# Mutating a nanobody against an EfeO-type cupredoxin-like protein

The target is an EfeO-type cupredoxin-like domain-containing protein from Sphingomonas.

Target sequence: MGALLSAGFVSPAAAATRTVVIDQMKYAPVPPLKVGDVVTFVNKDLFRHTVTASNNSFNLDLMPGATGRLHINSAGHAAFYCKYHPGMRGTMDAK

Starting nanobody, numbered sequentially along the chain: QVQLQESGGGLVQPGGSLRLSCAASGSTFGIYAMGWYRQVPGKERELVATILNSGGTDFADSARGRFTISRGNAKNTVYLQMNNLKPEDTAVYYCWSESRSRPGLPTWGQGTQVTVSS

The predicted pose of the binder on its target:
């Protein structure tokens, strides 16, 4: 008789992966985030874009077709922009 | 190096039309996109229109239906035809281009003033 080790795993309200598409010179809206979430930016546009924090705390530099990930390590508000294309801006909020 | 020279700006009454031209010169091999931004003093430049080397075009919402973009016979010249101009269209219009050799590093023209006076 083998003992079954059945640990009932209660999954905590788990960190999520959120996808944000970049296309037509725009970032898709970032959904509400939590600390521990991962945001994946997918550049589906024909142009190179960045996801650059206005306070310089992060910078993803994405060729067409590339992806990049941000790990959400703290709560707060972050504004971001593309270094290459004026007026291309987004925001994210995490709690 | 690529140089962009705009022309065709000026003063026009509301409802009028202007045609802007942008000539690219220098090392134009590899240009895959050209287009137009505009800037109102004190504000950030905003995209108006793009044209791809493949012929595809796109427009900002503010320009759609009133502006068209086209390429000249020499392919290093683009035109912005602006119809039904409004005072809100008053700005400096900048040509820009992007090249495969310097992705993400657009080249800007010096700008041409468009003034729509009521």
């Amino acid at each position: 008789m083998g003992a079954l080790l059945s640990a009932g795993f209660v999954s905590p309200a788990a960190a999520a992966t959120r996808t944000v598409v970049i296309d037509q010179m725009k970032y898709a809206p970032v959904p509400p985030l939590k600390v521990g979430d991962v945001v994946t930016f997918v550049n589906k546009d024909l142009f190179r874009h960045t996801v650059t924090a206005s306070n310089n705390s992060f910078n993803l530099d994405l060729m067409p077709g590339a992806t990049g990930r941000l790990h959400i390590n703290s709560a707060g508000h972050a504004a971001f922009y593309c270094k290459y294309h004026p007026g291309m801006r987004g925001t994210m909020d995490a709690k | 190096q690529v140089q962009l020279q705009e022309s065709g700006g000026g003063l026009v009454q509301p409802g009028g039309s202007l045609r802007l031209s942008c000539a690219a010169s220098g090392s134009t091999f590899g240009i895959y996109a050209m287009g137009w931004y505009r800037q109102v003093p004190g504000k950030e430049r905003e995209l108006v229109a793009t044209i791809l080397n493949s012929g595809g075009t796109d427009f900002a919402d503010s320009a759609r239906g009133r502006f068209t973009i086209s390429r000249g016979n020499a392919k290093n010249t683009v035109y912005l035809q602006m119809n039904n101009l409004k005072p809100e269209d008053t700005a400096v219009y900048y040509c820009w281009s992007e090249s495969r050799s310097r992705p993400g590093l657009p080249t800007w023209g010096q700008g041409t003033q468009v003034t729509v006076s009521s």

Every structure and binding change described here is a computer prediction rather than a measurement.

## L52M

L52M, in the nanobody's CDR2 loop, is predicted to be neutral. Leu52 rests against Leu46 and Phe47 of the target, and methionine keeps both partners. The two side chains are nonpolar and similar in volume, which probably makes them interchangeable on this hydrophobic patch. The starting design remains the template, meaning the best design so far and the basis of the next variant.

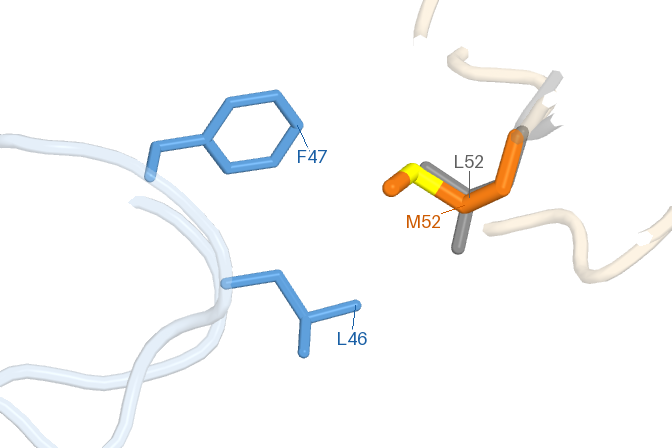
L52M beside target Leu46 and Phe47, with the old side chain in gray, the new one in orange and target residues in blue. Here and below, any dashes link polar atoms that lie close in one sampled model; the description keeps to bonds found in a majority of the models.

## P106R

P106R, in CDR3, is predicted to weaken binding greatly. Pro106 only grazes the target's Tyr84, yet with arginine there the nanobody has no reliable placement. Proline restricts the backbone, so its value may lie in shaping the loop more than in touching the target.

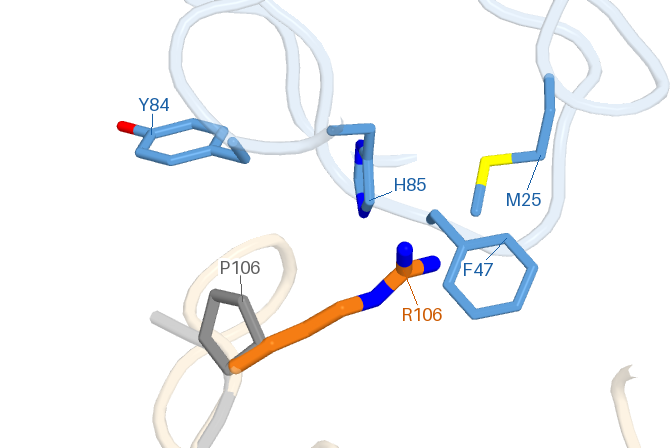
P106R overlaid on the template's pose, with target Met25, Phe47, Tyr84 and His85.

## G104P

Predicted binding is essentially unchanged by G104P, also in CDR3. Gly104 brushes the target's Arg48 and Tyr84, whereas proline packs against Arg48 and Met63, and the binder's Leu105 and Pro106 settle onto Tyr84. However, neighboring Pro103 loses its backbone hydrogen bond to Arg48 and its packing with Met63. The gains and losses appear to cancel, and the mutation is not kept.

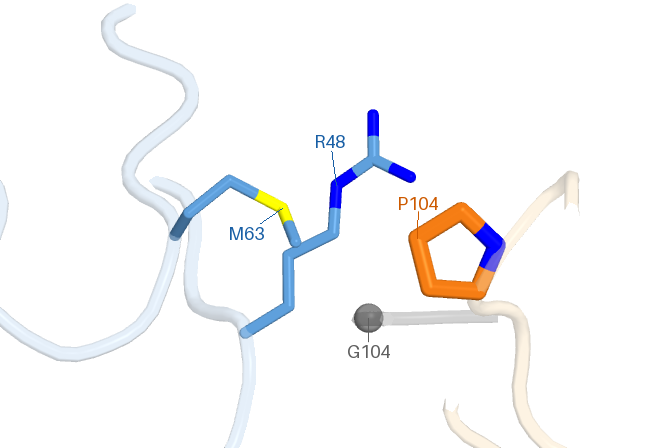
G104P near target Arg48 and Met63, with the template overlaid on the new pose.

## P106F

With P106F, predicted binding is much weaker. An aromatic ring might seem a good partner for the target's Tyr84, which proline hardly reaches, but no convincing complex emerges. Since a nonpolar replacement fares as poorly as arginine, charge alone is unlikely to be the problem.

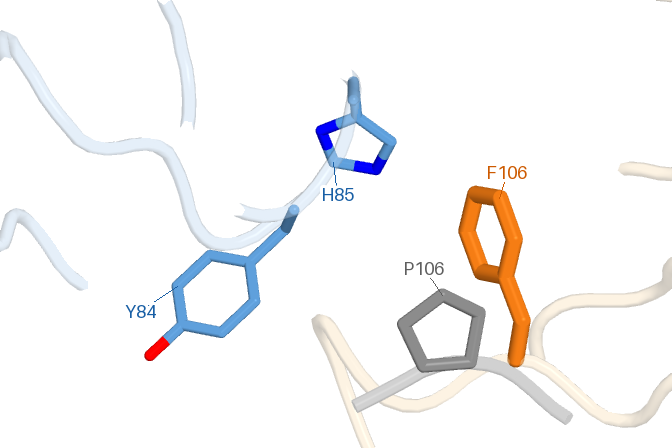
P106F beside target Tyr84 and His85.

## E98R

Reversing a CDR3 charge with E98R is predicted to impair binding severely. Glu98 lies against the target's Phe47 and forms a hydrogen bond with His85. Arginine is longer and cannot accept a hydrogen bond as a carboxylate does, which may be why this variant cannot be placed with confidence.

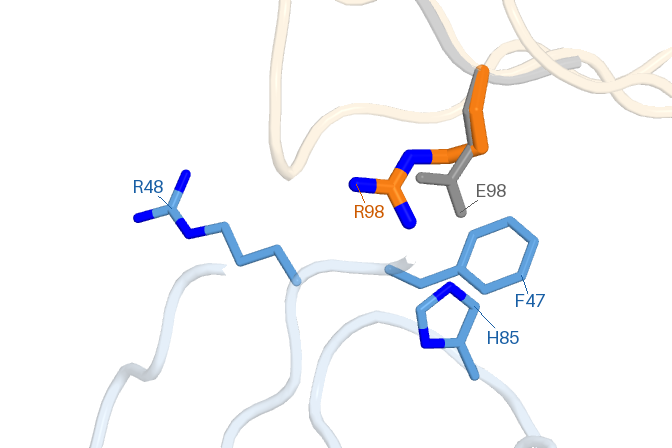
E98R overlaid on the template's pose, with target Phe47, Arg48 and His85.

## P106W

P106W is predicted to be strongly deleterious. The largest side chain replaces proline's faint touch on target Tyr84, and the binding mode becomes uncertain. Arginine, phenylalanine and tryptophan all add bulk while removing proline's backbone constraint, so these variants cannot distinguish crowding from a change in loop shape. Pro106 stays.

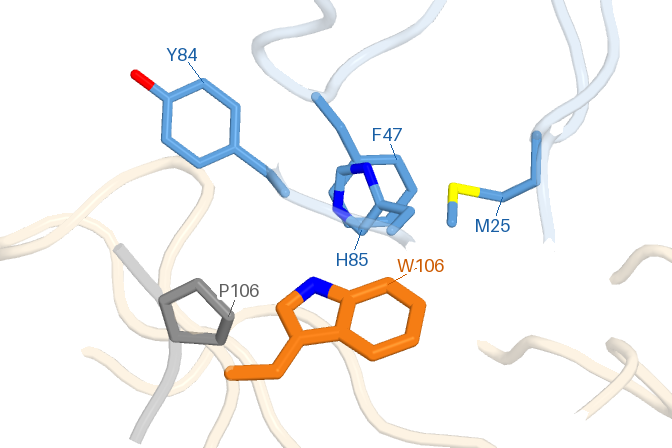
P106W among target Met25, Phe47, Tyr84 and His85.

## E98K

E98K is predicted to leave binding about the same. In place of glutamate's contacts with target Phe47 and His85, lysine forms salt bridges with Asp23 and Asp45, donates a hydrogen bond to the backbone of Lys44 and leans on Leu46.

The nanobody sits in a different pose here. Lysine appears to compensate by finding an acidic patch, so the result does not show that it suits the original arrangement. The template keeps Glu98.

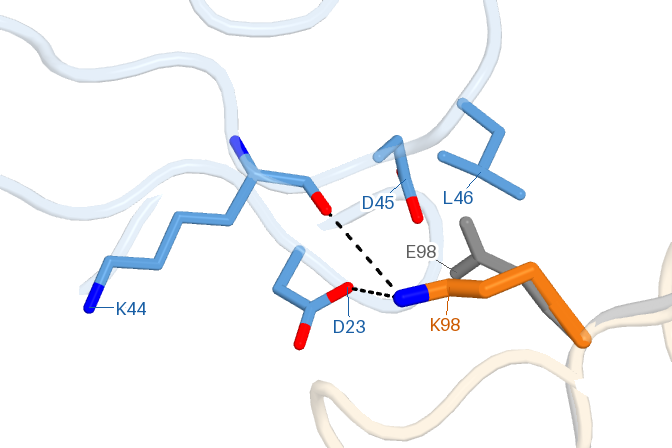
E98K with target Asp23, Lys44, Asp45 and Leu46, and the template overlaid on the new pose.

## L52S

L52S is predicted to diminish binding. Serine is small and polar, and probably cannot cover the target's Leu46 and Phe47 as leucine and methionine do. The variant yields no dependable pose, so this explanation rests on the contacts that leucine makes.

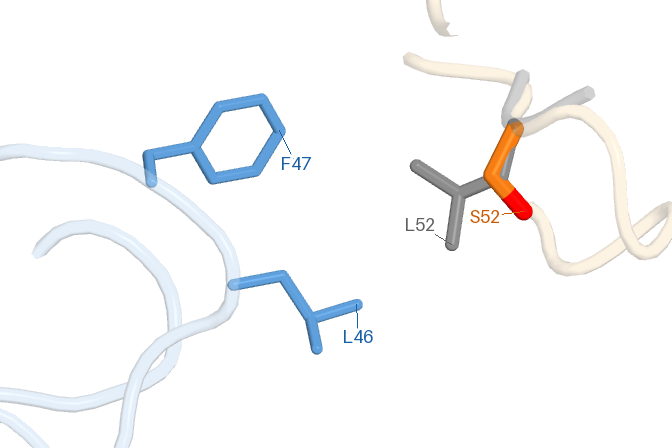
L52S overlaid on the template's pose, with target Leu46 and Phe47.

## A33Y

In CDR1, A33Y is predicted to weaken binding. Alanine's methyl group already sits against the target's Phe47, and with tyrosine the complex is poorly defined. A likely reading is that the space beside this target ring has room for a small side chain but not for another ring.

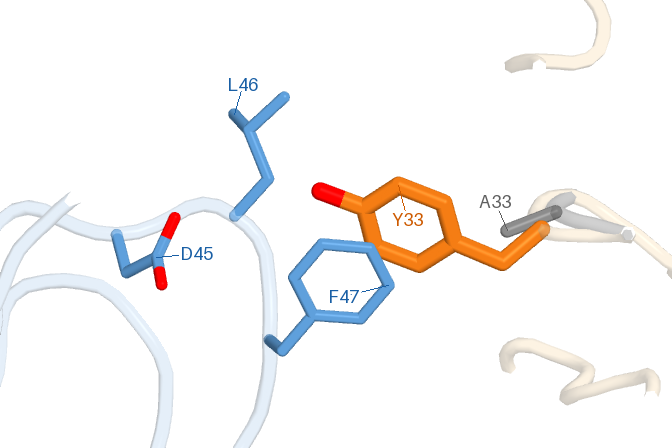
A33Y overlaid on the template's pose, with target Asp45, Leu46 and Phe47.

## E98S

Predicted binding is far weaker with E98S, and no trustworthy placement is found. Serine can form hydrogen bonds, but it is probably too short to reach the target's His85 or lie along Phe47 as glutamate does. It also lacks the positive charge that lysine uses in the alternative pose.

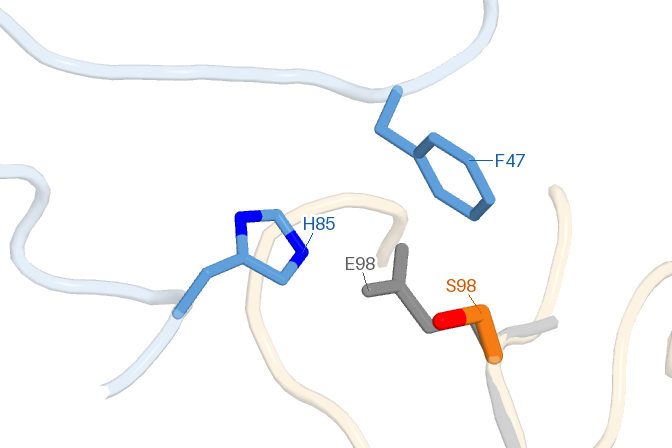
E98S overlaid on the template's pose, with target Phe47 and His85.

## L52W

L52W is predicted to be deleterious. Leucine's fit against target Leu46 and Phe47 gives way to an uncertain pose. With methionine tolerated and both serine and tryptophan disfavored, the position seems to need a nonpolar side chain of medium size. The template is still the starting design.

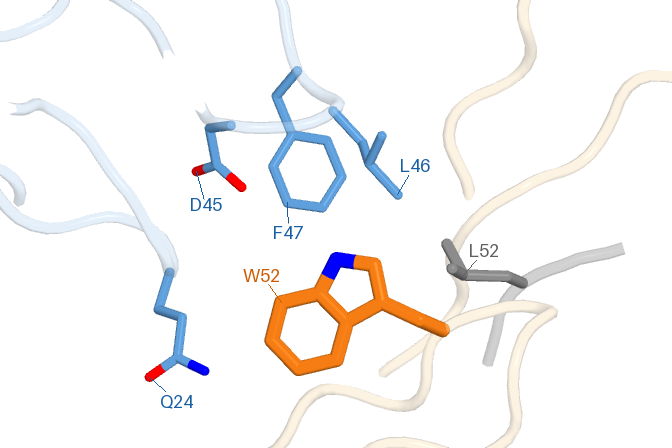
L52W near target Gln24, Asp45, Leu46 and Phe47.

## L105Q

L105Q, in CDR3, is predicted to improve binding. Neither leucine nor the more polar glutamine makes a persistent contact with the target, so the contacts do not explain the gain. An indirect effect on the loop's conformation is possible. This variant becomes the template.

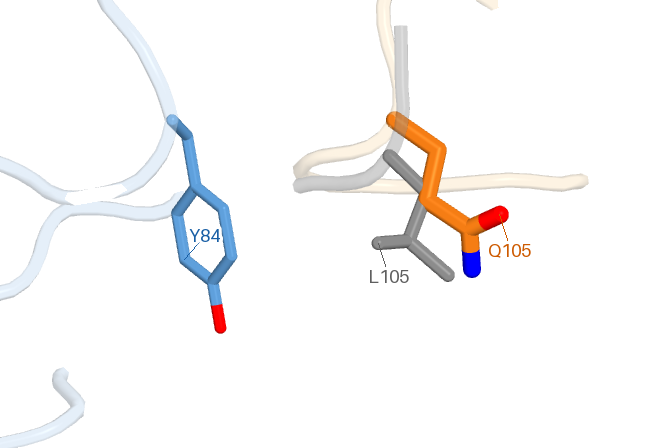
L105Q shown with target Tyr84.

## D58Y

Added to L105Q, the CDR2 mutation D58Y is predicted to strengthen binding. Asp58 scarcely reaches the target's Gln24, while tyrosine packs against it. Elsewhere, the binder's framework residue Asp61 gains a salt bridge with target Lys26.

The ring offers a broader packing surface, and removing a negative charge may also help in a region containing the target's Asp23 and Asp45. The template now carries both L105Q and D58Y.

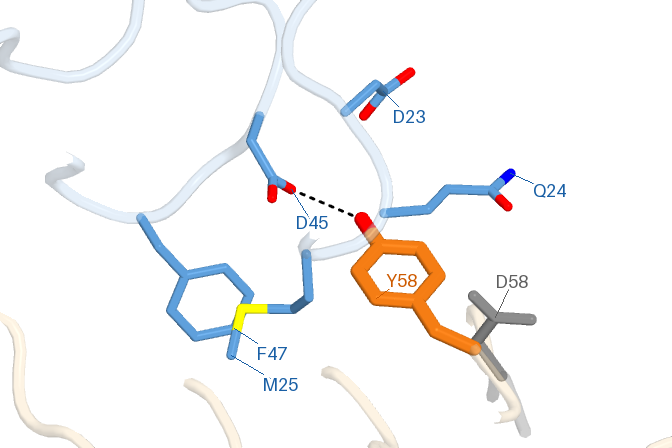
D58Y with target Asp23, Gln24, Met25, Asp45 and Phe47.

## Y32F

Y32F, in CDR1, is predicted to boost binding. Tyr32 contacts the target's Phe47, and phenylalanine keeps that partner while also engaging Leu46. Dropping the polar hydroxyl plausibly lets the ring settle more fully onto the hydrophobic patch. Y32F joins L105Q and D58Y in the template.

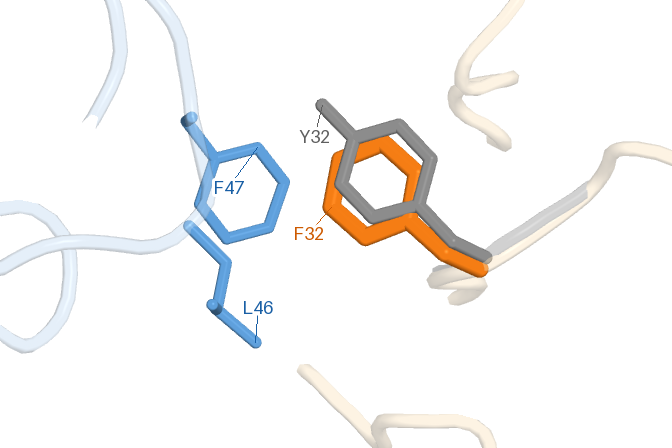
Y32F beside target Leu46 and Phe47.

## E98T

On this template, E98T is predicted to diminish binding sharply, leaving no credible pose. Like serine, threonine offers a hydroxyl on a short side chain, which seems unable to replace glutamate's hydrogen bond to target His85 and its packing against Phe47. Glu98 is retained.

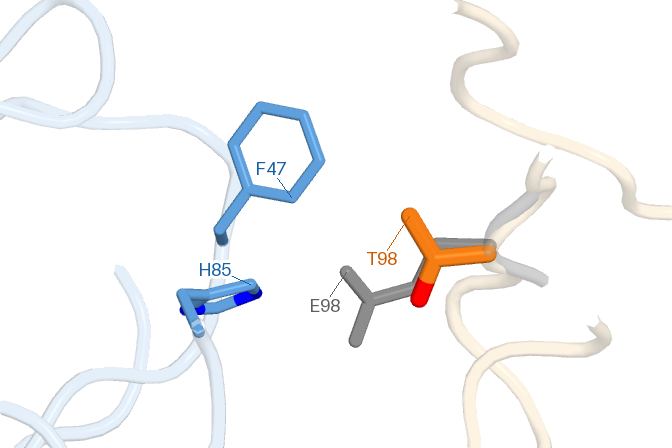
E98T overlaid on the template's pose, with target Phe47 and His85.

## F32A

Predicted binding is weaker with F32A. Phenylalanine spans the target's Leu46 and Phe47, whereas alanine makes no lasting contact. Together with Y32F, this suggests that the nonpolar ring is the useful part of the side chain, and Phe32 stays.

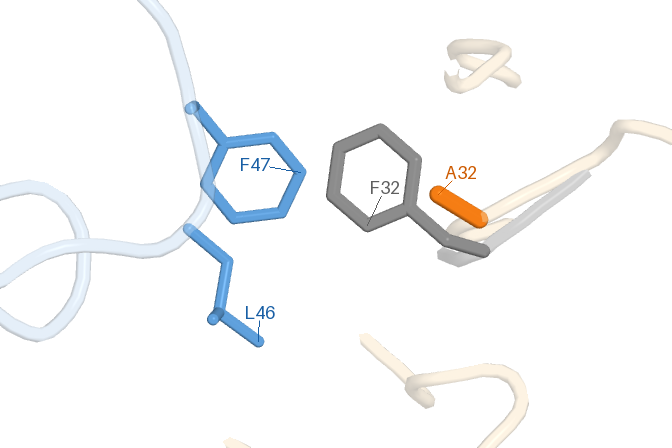
F32A beside target Leu46 and Phe47.

## Y58F

Y58F is predicted to impair binding greatly. Tyr58 rests on the target's Gln24, and although phenylalanine keeps the ring, the variant cannot be positioned reliably. The hydroxyl may suit these polar surroundings, but no hydrogen bond from it to the target is seen, so the contacts leave the size of the loss unexplained. The same chemical change thus has opposite predicted effects at binder positions 32 and 58. The template keeps Tyr58.

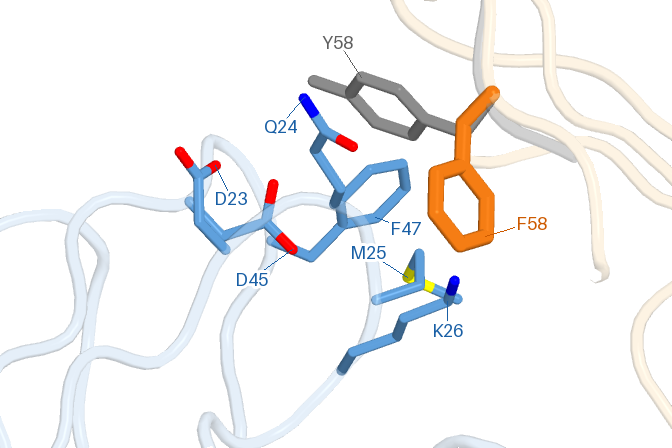
Y58F overlaid on the template's pose, with target Asp23, Gln24, Met25, Lys26, Asp45 and Phe47.

## The resulting design: Y32F, D58Y and L105Q

The best design carries Y32F, D58Y and L105Q. Its predicted binding is much stronger than that of the starting nanobody, although confidence in the modelled interface is only moderate.

Final sequence: QVQLQESGGGLVQPGGSLRLSCAASGSTFGIFAMGWYRQVPGKERELVATILNSGGTYFADSARGRFTISRGNAKNTVYLQMNNLKPEDTAVYYCWSESRSRPGQPTWGQGTQVTVSS

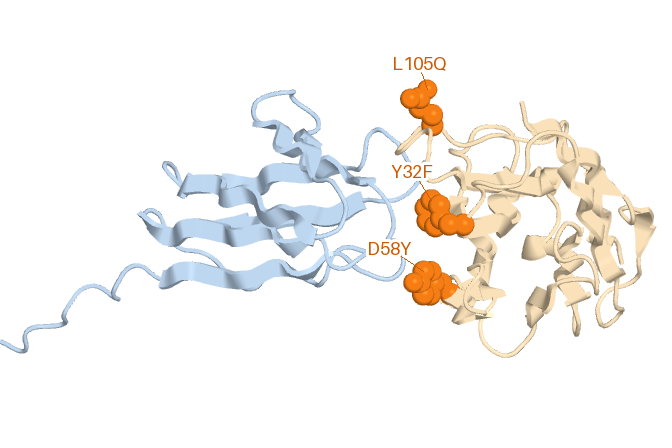
The whole final complex, with the target in pale blue, the binder in pale orange and the side chains from Y32F, D58Y and L105Q as orange spheres.

## What this target wants from a binder

The predictions favor well-fitted nonpolar cover for the target's Leu46, Phe47 and Met25, supplied by the binder's Phe32, Ala33, Leu47, Leu52 and Trp96. Among the residues tried, position 32 does best with phenylalanine, position 33 with small alanine, and position 52 with leucine or methionine.

Polar parts of the site have their own preferences. In this pose, the predictions favor glutamate at binder position 98, hydrogen-bonded to target His85, and tyrosine at 58 against target Gln24, accompanied by the salt bridge from binder Asp61 to target Lys26. They also favor Gln105 and Pro106 in CDR3, despite little or no direct contact.

Other modelled contacts are untested by mutation. The binder's Tyr37, Glu44, Arg45 and Trp108 gather around target Pro86, and Glu44 also forms a hydrogen bond to the backbone of Gly87 and a salt bridge with Arg89. Binder Pro103 lies against target Arg48 and Met63, while binder Arg64 sits close to the like-charged target Lys26, a possible source of repulsion.

On the binder, the predictions argue against bulky replacements at 33 or 106, a much smaller or larger residue at 52, and arginine or short hydroxyl side chains at 98. They also disfavor removing the ring at 32 or the hydroxyl at 58.